User: The target is a bacterial DUF1844 domain-containing protein.

Target sequence: MAGCHKGDCGLSFGGAFMEEEQEDNPNYQFMSLVYSLSQTAMMQLGKITNPLTGKMERNIVQAKATIDMMEMLKEKTKGNLTRTEEKMILTNLSNLYLNYSDEVNKEPAQPDKPGSEKQEEKK

Starting nanobody: QVKLEESGGGSVQTGGSLRLTCAASGRTSSLHIMGWFRQAPGKEREFVSGILLLVGTTGYADSVKGRFTISRDNAKNTVDLQMNSLKPEDTAIYYCAAVDYLPPRVIPETMQYWGQGTQVTVSS

The two are predicted to dock like this:
């Protein structure tokens, strides 16, 4: 009976099933922390809007500090993460480094030019 | 489950100051945003100020920038709103709100937890 559907399919040979995270029992607080730091860094890179203001706000110095915080979290937790937790933090850090590199190769943000996007809500 | 309790409301004269405190209890380690909304009579609830609890990034409605300051106390699971240079237009019920993820936008519809509200009245 070969049932394989939506993450419950796995390679049976000594491996985890597609619900690989369940056997690891990832700490949801850790996962939520990594996600929030990642989203915060992306916001600071100007890749997503600031949820508090609805505006794109770019601060490369703060973004680097947030990425460094995630890097330190990775180092402090080394050897103590489930497979799911480790995969998440490594994947998110890799994505952040790519986006960080992309942004530092651009011109600095210019706060005196508010209409750089299409029409926004105010001014 | 998270419970939010506001305190610090009251009446002041124009130009006065008040400090609101929102205390969070319960499973507060999951919270990512805490903030303040307000509702004047006959108006819809509107965003006032918020803070990303993890990194301390703050945000303010344009109408309160420069007059209100949001801050957090890491040890007490509280978020304060210092309200200076108060105007009659600031009269409203102030609500603490929180959410356990990062929504695309902080609006009443994306908040999960609400306090009961505290009245702020600013007289001439």
């Amino acid at each position: 009976m070969a049932g394989c559907h939506k993450g419950d399919c796995g390679l049976s040979f000594g491996g985890a099933f597609m619900e690989e995270e369940q056997e690891d029992n990832p700490n949801y607080q850790f996962m939520s922390l990594v996600y929030s730091l990642s989203q915060t860094a992306m916001m600071q890179l100007g890749k997503i809007t600031n949820p508090l203001t609805g505006k794109m706000e770019r601060n490369i110095v703060q973004a680097k500090a947030t990425i460094d915080m995630m890097e330190m979290l990775k180092e402090k937790t080394k050897g103590n993460l489930t497979r799911t937790e480790e995969k998440m933090i490594l994947t998110n850090l890799s994505n952040l480094y790519l986006n960080y590199s992309d942004e530092v190769n651009k011109e600095p943000a210019q706060p005196d030019k508010p209409g750089s996007e299409k029409q926004e809500e105010k001014k | 489950q998270v419970k939010l309790e506001e305190s610090g409301g009251g009446s002041v004269q124009t130009g006065g100051s008040l400090r609101l405190t929102c205390a969070a209890s319960g499973r507060t380690s999951s919270l990512h945003i805490m903030g303040w909304f307000r509702q004047a009579p006959g108006k819809e609830r509107e965003f006032v100020s918020g803070i990303l609890l993890l990194v301390g990034t703050t945000g303010y409605a344009d109408s309160v920038k420069g007059r209100f300051t949001i801050s957090r106390d890491n040890a007490k699971n509280t978020v304060d709103l210092q309200m200076n240079s108060l105007k009659p237009e600031d009269t409203a019920i102030y609500y603490c709100a929180a959410v356990d993820y990062l929504p695309p936008r902080v609006i009443p519809e994306t908040m999960q937890y609400w306090g009961q509200g505290t009245q702020v009245t600013v007289s001439s």

Expert: Every structure and binding outcome here is predicted from a modeled interface, not measured.

User: Numbering each chain sequentially, what does P104A in the binder's CDR3 do?

Expert: It makes no appreciable difference in the prediction. Proline only grazes target Thr49 and Pro51, as does alanine, so the ring seems to add little here. The starting nanobody remains the parent sequence.

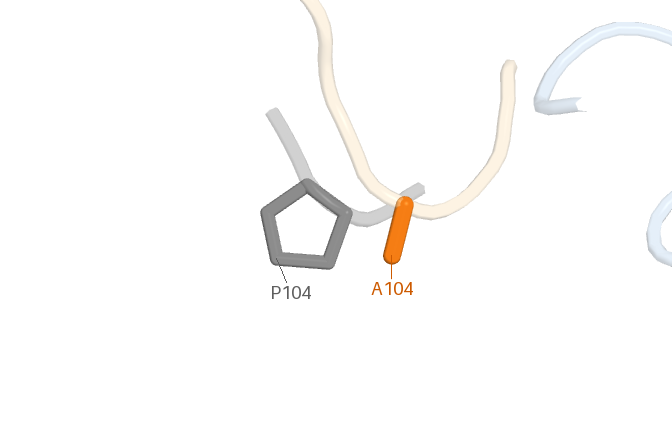
P104A is shown with the old side chain gray and the new one orange; target residues, blue in these close-ups, are too distant to appear here. Here and below, any dashes link polar atoms that lie close in one sampled model; the text counts only contacts that most of the models share.

User: What about T57F in CDR2?

Expert: It comes out about level in silico and is not kept. Thr57 skims target Met43, Gln44, Asn50 and Leu52, while phenylalanine rests against the latter two. Binder Leu54 loses its contact with target Leu37, which may offset the gain.

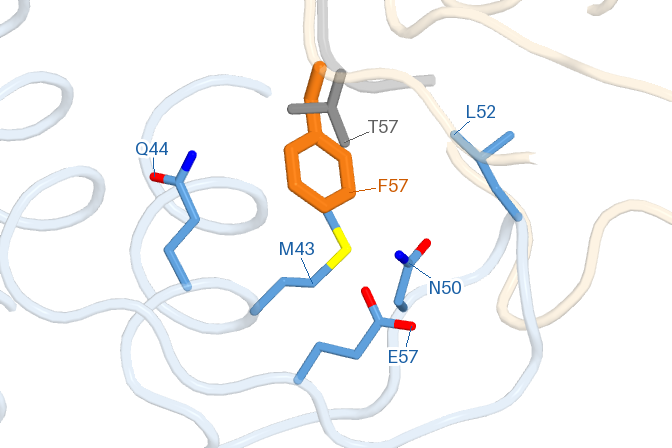
T57F is shown with target Met43, Gln44, Asn50, Leu52 and Glu57.

User: And G59V in CDR2 with P104H and R105F in CDR3?

Expert: This design is expected to hurt binding severely. In the parent sequence, Arg105 hydrogen-bonds to the backbone of target Pro51 and lies against Gly54, while binder Gly59 and Pro104 brush the same target loop. The variant cannot be placed reliably, and no single mutation can be blamed.

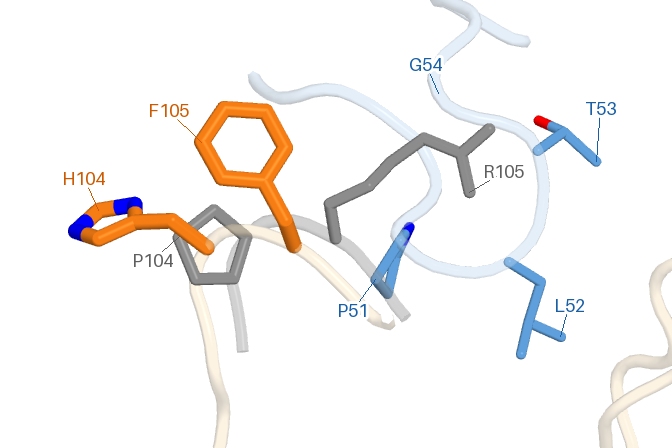
R105F and P104H are overlaid on the parent pose beside target Pro51, Leu52, Thr53 and Gly54.

User: How does G50Y in CDR2 fare?

Expert: It falls far behind in the prediction. Gly50 sits just within reach of target Leu52. The variant has no trustworthy pose, but a plausible explanation is that a tyrosine ring has no room there.

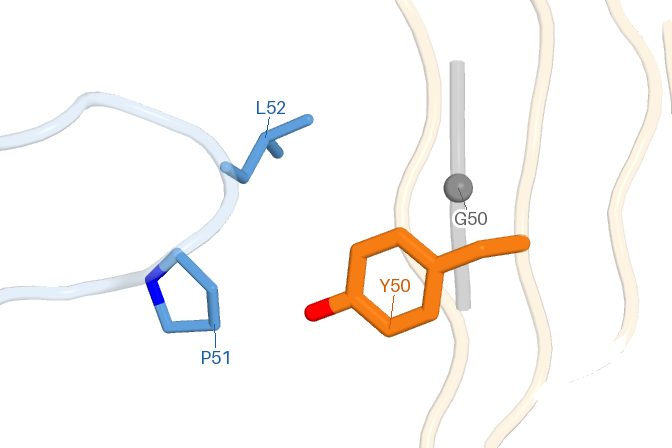
G50Y is shown with target Pro51 and Leu52.

User: What does L102I in CDR3 do?

Expert: It is predicted to stabilize the complex. Leu102 lies against Ser36 and Gln39 on the target helix. Isoleucine keeps Gln39, packs against target Tyr35 and hydrogen-bonds to it through its own backbone. Binder His32 also gains Tyr35, though binder Leu54 gives up target Leu33 and Leu37. Branching nearer the backbone may fit this stretch of helix better. L102I joins the parent sequence.

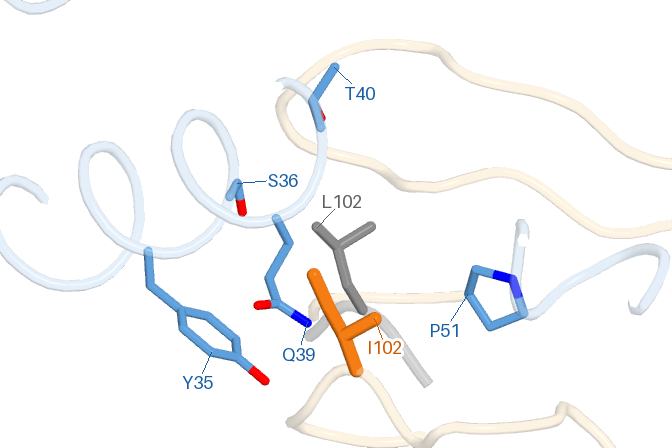
L102I is shown with target Tyr35, Ser36, Gln39, Thr40 and Pro51.

User: And I102M at that position?

Expert: The prediction is essentially a tie, so Ile102 stays. The longer, flexible methionine keeps target Gln39 and reaches Thr40, Met43 and Pro51, but loses the packing and hydrogen bond with Tyr35. These changes appear to cancel.

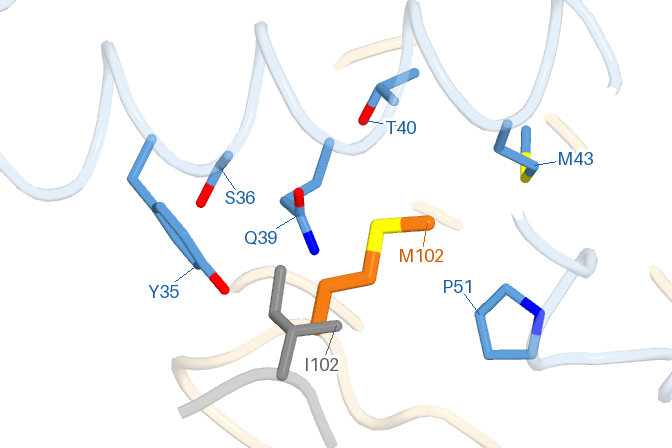
I102M is shown with target Tyr35, Ser36, Gln39, Thr40, Met43 and Pro51.

User: What happens with V55H, G59L and R105Q together?

Expert: They underperform badly in silico. In the parent sequence, Val55 in CDR2 meets target Ser36, Arg105 meets target Gly54, and Gly59 lies near target Leu52 and Thr53. With the helix and loop sides altered together and no dependable pose, the cause is unresolved.

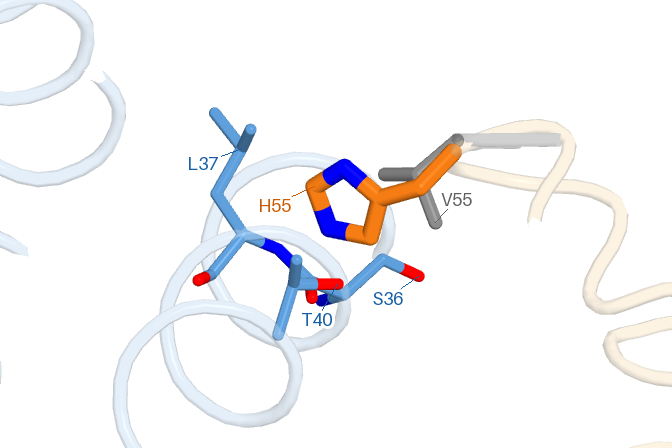
V55H is overlaid on the parent pose beside target Ser36, Leu37 and Thr40.

User: How about H32F in CDR1?

Expert: It is expected to hurt. His32 hydrogen-bonds to target Ser36 and rests against Ser32 and Tyr35. Phenylalanine contacts target Ser32, Leu33 and Ser36, but its ring cannot form that bond, and the backbone bond from binder Ile102 to target Tyr35 also disappears. A polar ring seems better suited to this serine-bearing patch.

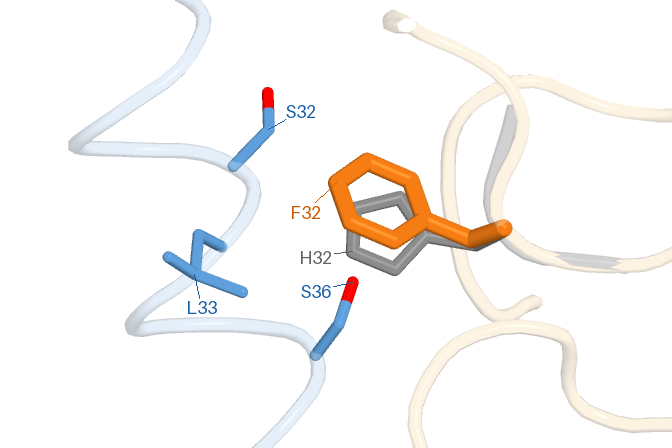
H32F is shown with target Ser32, Leu33 and Ser36, the old binder overlaid on the new pose.

User: What about G50V?

Expert: It is predicted to destabilize the complex greatly, leaving no credible pose. Valine thus shares tyrosine's fate, suggesting that this spot near target Leu52 needs glycine's small size or backbone freedom.

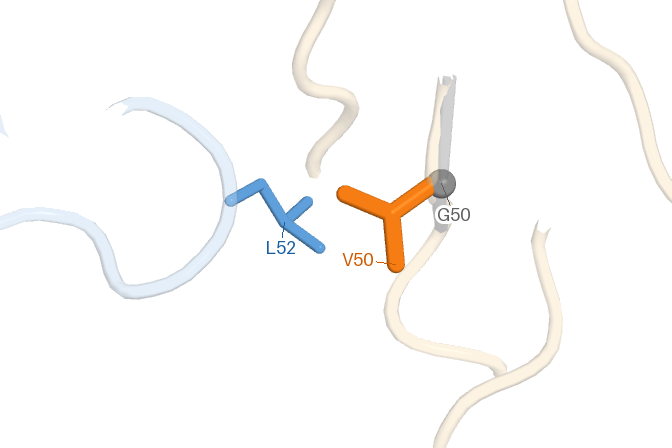
G50V is overlaid on the parent pose beside target Leu52.

User: And T57V?

Expert: It comes out ahead in the prediction and enters the parent sequence. Valine swaps threonine's hydroxyl for a methyl and still only grazes target Asn50 and Leu52, now with Thr40 too, so its own contacts explain little. The benefit may be indirect: binder Arg105 gains hydrogen bonds to the backbone of target Leu52 and Thr53, although binder Lys65 also approaches the like-charged target Lys55.

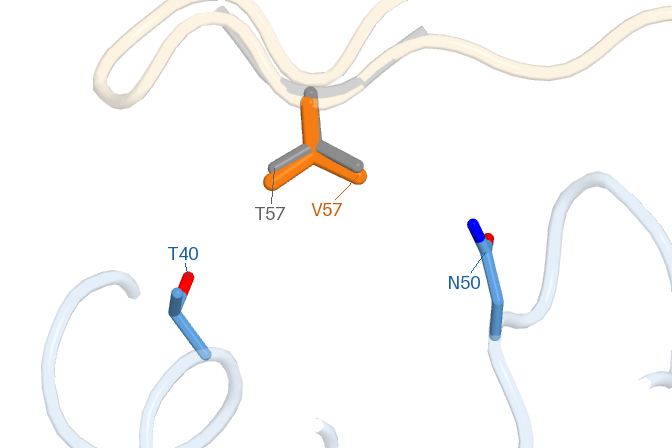
T57V is shown with target Thr40 and Asn50.

User: What do L54R, G59K and V106I do together?

Expert: They are expected to hurt a great deal. In the parent sequence, Leu54 lies against target Ser32 and Ser36, and Gly59 skirts the target loop. Binder Val106 packs against that loop's Pro51 and Leu52, sharing a backbone-to-backbone hydrogen bond with Pro51. Added bulk or positive charge might interfere, but there is no reliable pose to check.

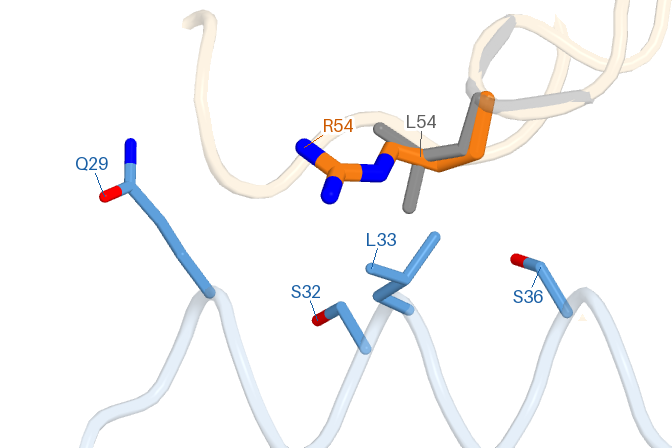
L54R is overlaid on the parent pose beside target Gln29, Ser32, Leu33 and Ser36.

User: How does I102M fare with Val57 present?

Expert: Here it underperforms in silico. Methionine contacts target Gln39, Met43 and Pro51, but both it and binder His32 again lose target Tyr35. This time it does not pack against target Thr40, which may be why the trade no longer balances.

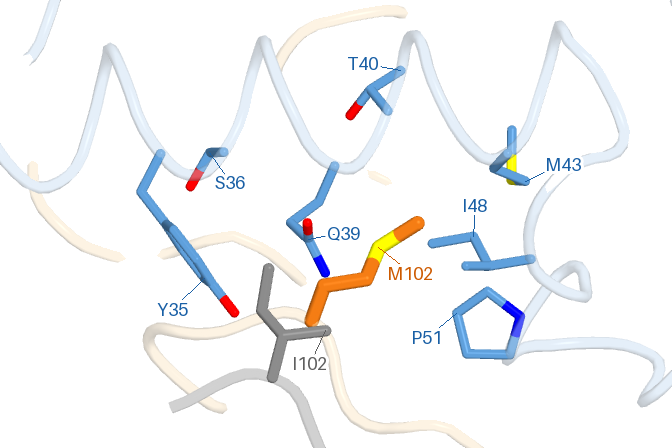
I102M is shown with target Tyr35, Ser36, Gln39, Thr40, Met43, Ile48 and Pro51.

User: What about I102Q?

Expert: It comes out far behind in the prediction. Isoleucine's contacts with target Tyr35 and Gln39 vanish, and glutamine merely brushes Ser36, Thr40 and Pro51, apparently finding no partner for its amide. Binder Arg105 also loses its bond to the backbone of target Thr53.

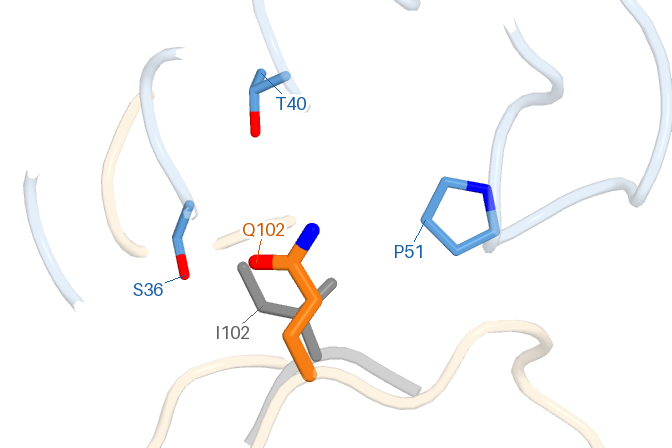
I102Q is shown with target Ser36, Thr40 and Pro51, the old binder overlaid on the new pose.

User: And the combination of L52V, G59Q and P104F?

Expert: It is predicted to destabilize the complex sharply. In the parent sequence, CDR2's Leu52 makes a hydrophobic contact with the target's own Leu52, while binder Gly59 and Pro104 lightly touch the same loop. The variant's placement is too uncertain to reveal what goes amiss.

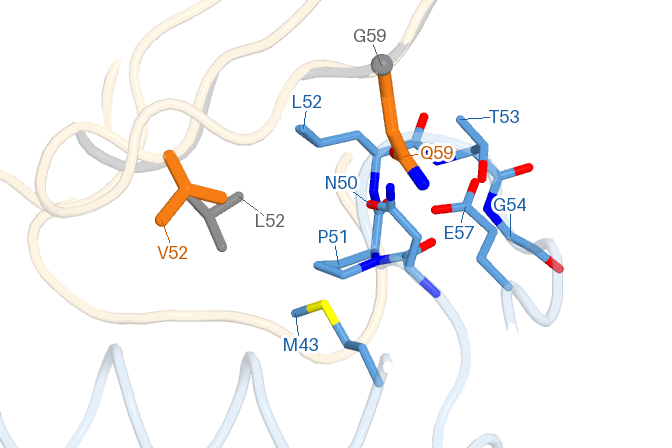
L52V and G59Q are overlaid on the parent pose beside target Met43, Asn50 through Gly54, and Glu57.

User: What does I102S do?

Expert: It is expected to hurt. Serine keeps the backbone bond to target Tyr35 and the contact with Gln39, but neither it nor binder His32 packs against Tyr35. The bond alone seems insufficient to match isoleucine.

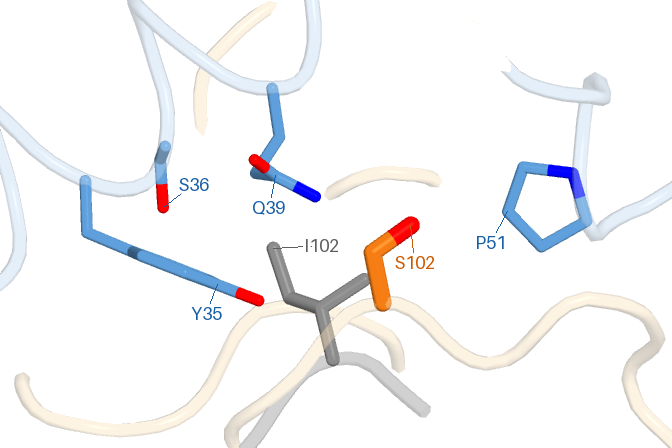
I102S is shown with target Tyr35, Ser36, Gln39 and Pro51.

User: How about G59P?

Expert: It underperforms by a wide margin in silico. Gly59 hardly contacts target Leu52 and Thr53, and the variant yields no convincing pose. Proline restricts the backbone and removes an amide hydrogen, so it may distort the binder itself.

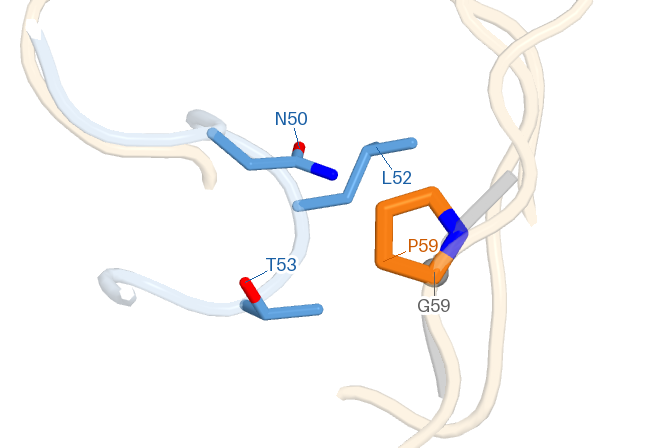
G59P is overlaid on the parent pose beside target Asn50, Leu52 and Thr53.

User: What happens with V55I, G59E and I102Q together?

Expert: This design outperforms the parent sequence in silico and replaces it. Where Val55 meets target Ser36 and Leu37, Ile55 meets Thr40, a helical turn along. Glu59 lies against target Leu52 and Thr53, which glycine only grazes. Gln102 keeps isoleucine's backbone bond to target Tyr35 and its contact with Gln39, trades packing against Tyr35 for Pro51, and hydrogen-bonds to the backbone of Thr49.

Elsewhere, binder Arg27 and Ser29 gain packing against target Tyr28 and Gln29, while binder Phe47 loses target Leu52. Since I102Q alone falls far behind, its companions may help position the amide to bridge helix and loop, but the credit belongs to the combination.

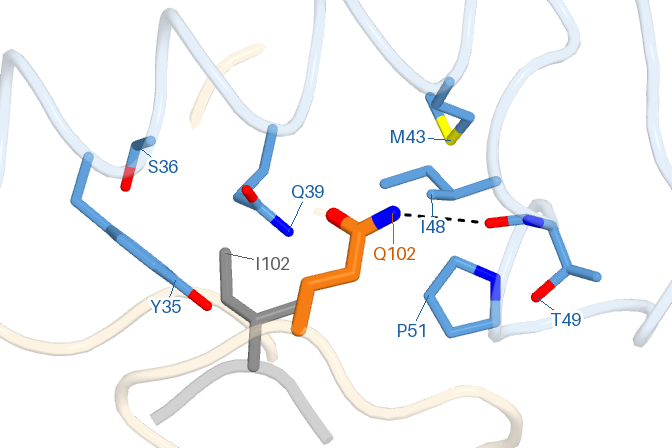
I102Q is shown with target Tyr35, Ser36, Gln39, Met43, Ile48, Thr49 and Pro51.

User: And Y101T in CDR3?

Expert: The prediction is about unchanged, so Tyr101 stays. Either side chain rests against target Tyr35, suggesting that this contact does not require an aromatic ring. Binder Ser30 gains target Tyr28 without evident benefit.

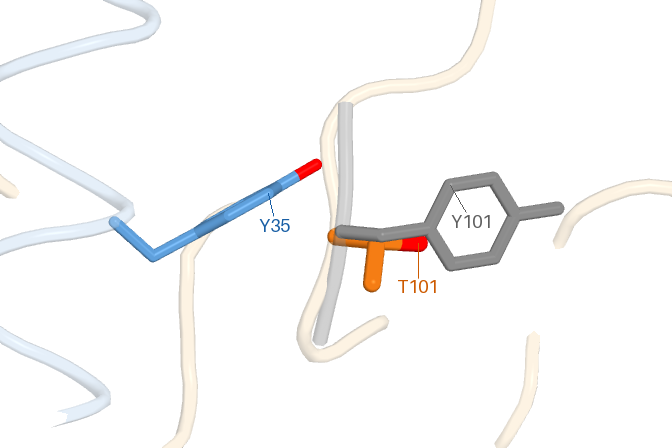
Y101T is shown with target Tyr35.

User: Which design is best overall?

Expert: The one carrying V55I, T57V, G59E and L102Q relative to the start. It comes out far ahead of the starting nanobody in the prediction, with a confidently modeled interface.

Final sequence: QVKLEESGGGSVQTGGSLRLTCAASGRTSSLHIMGWFRQAPGKEREFVSGILLLIGVTEYADSVKGRFTISRDNAKNTVDLQMNSLKPEDTAIYYCAAVDYQPPRVIPETMQYWGQGTQVTVSS

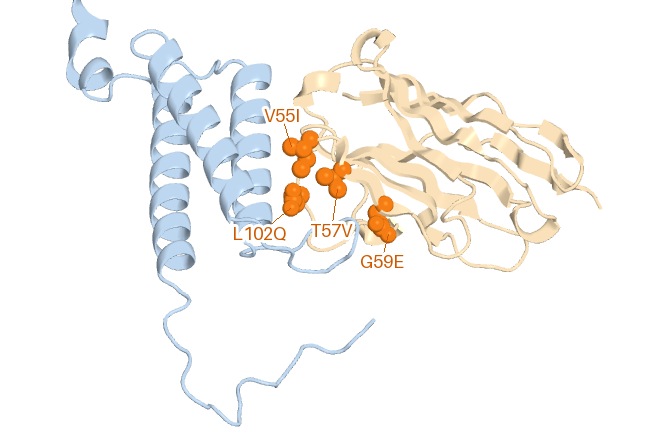
The final complex is shown with the target pale blue, the binder pale orange and the side chains that differ from the start as orange spheres.

User: What does this target want from a binder?

Expert: The predictions favor holding both the target's helical face, from Tyr28 to Met43, and its loop from Thr49 to Gly54. Against the helix, they favor a hydrogen-bonding histidine at binder position 32 and a backbone bond from position 102 to target Tyr35, with the binder's aliphatic Leu54 and Ile55 alongside. Against the loop, binder Leu52 and Val106 supply hydrophobic packing around target Pro51 and Leu52, joined by binder Arg105 and CDR3 backbone hydrogen bonds, though those three binder residues are never mutated alone.

Binder position 57 favors a compact, nonpolar valine. Position 102 favors isoleucine among single mutations, or glutamine when accompanied by Ile55 and Glu59. Positions 101 and 104 tolerate smaller side chains.

The predictions argue against enlarging binder Gly50, replacing His32 with phenylalanine, or putting serine or glutamine at 102 on its own. Position 59 calls for caution: proline is strongly disfavored, and valine, leucine, lysine and glutamine appear only in combinations that fall far behind.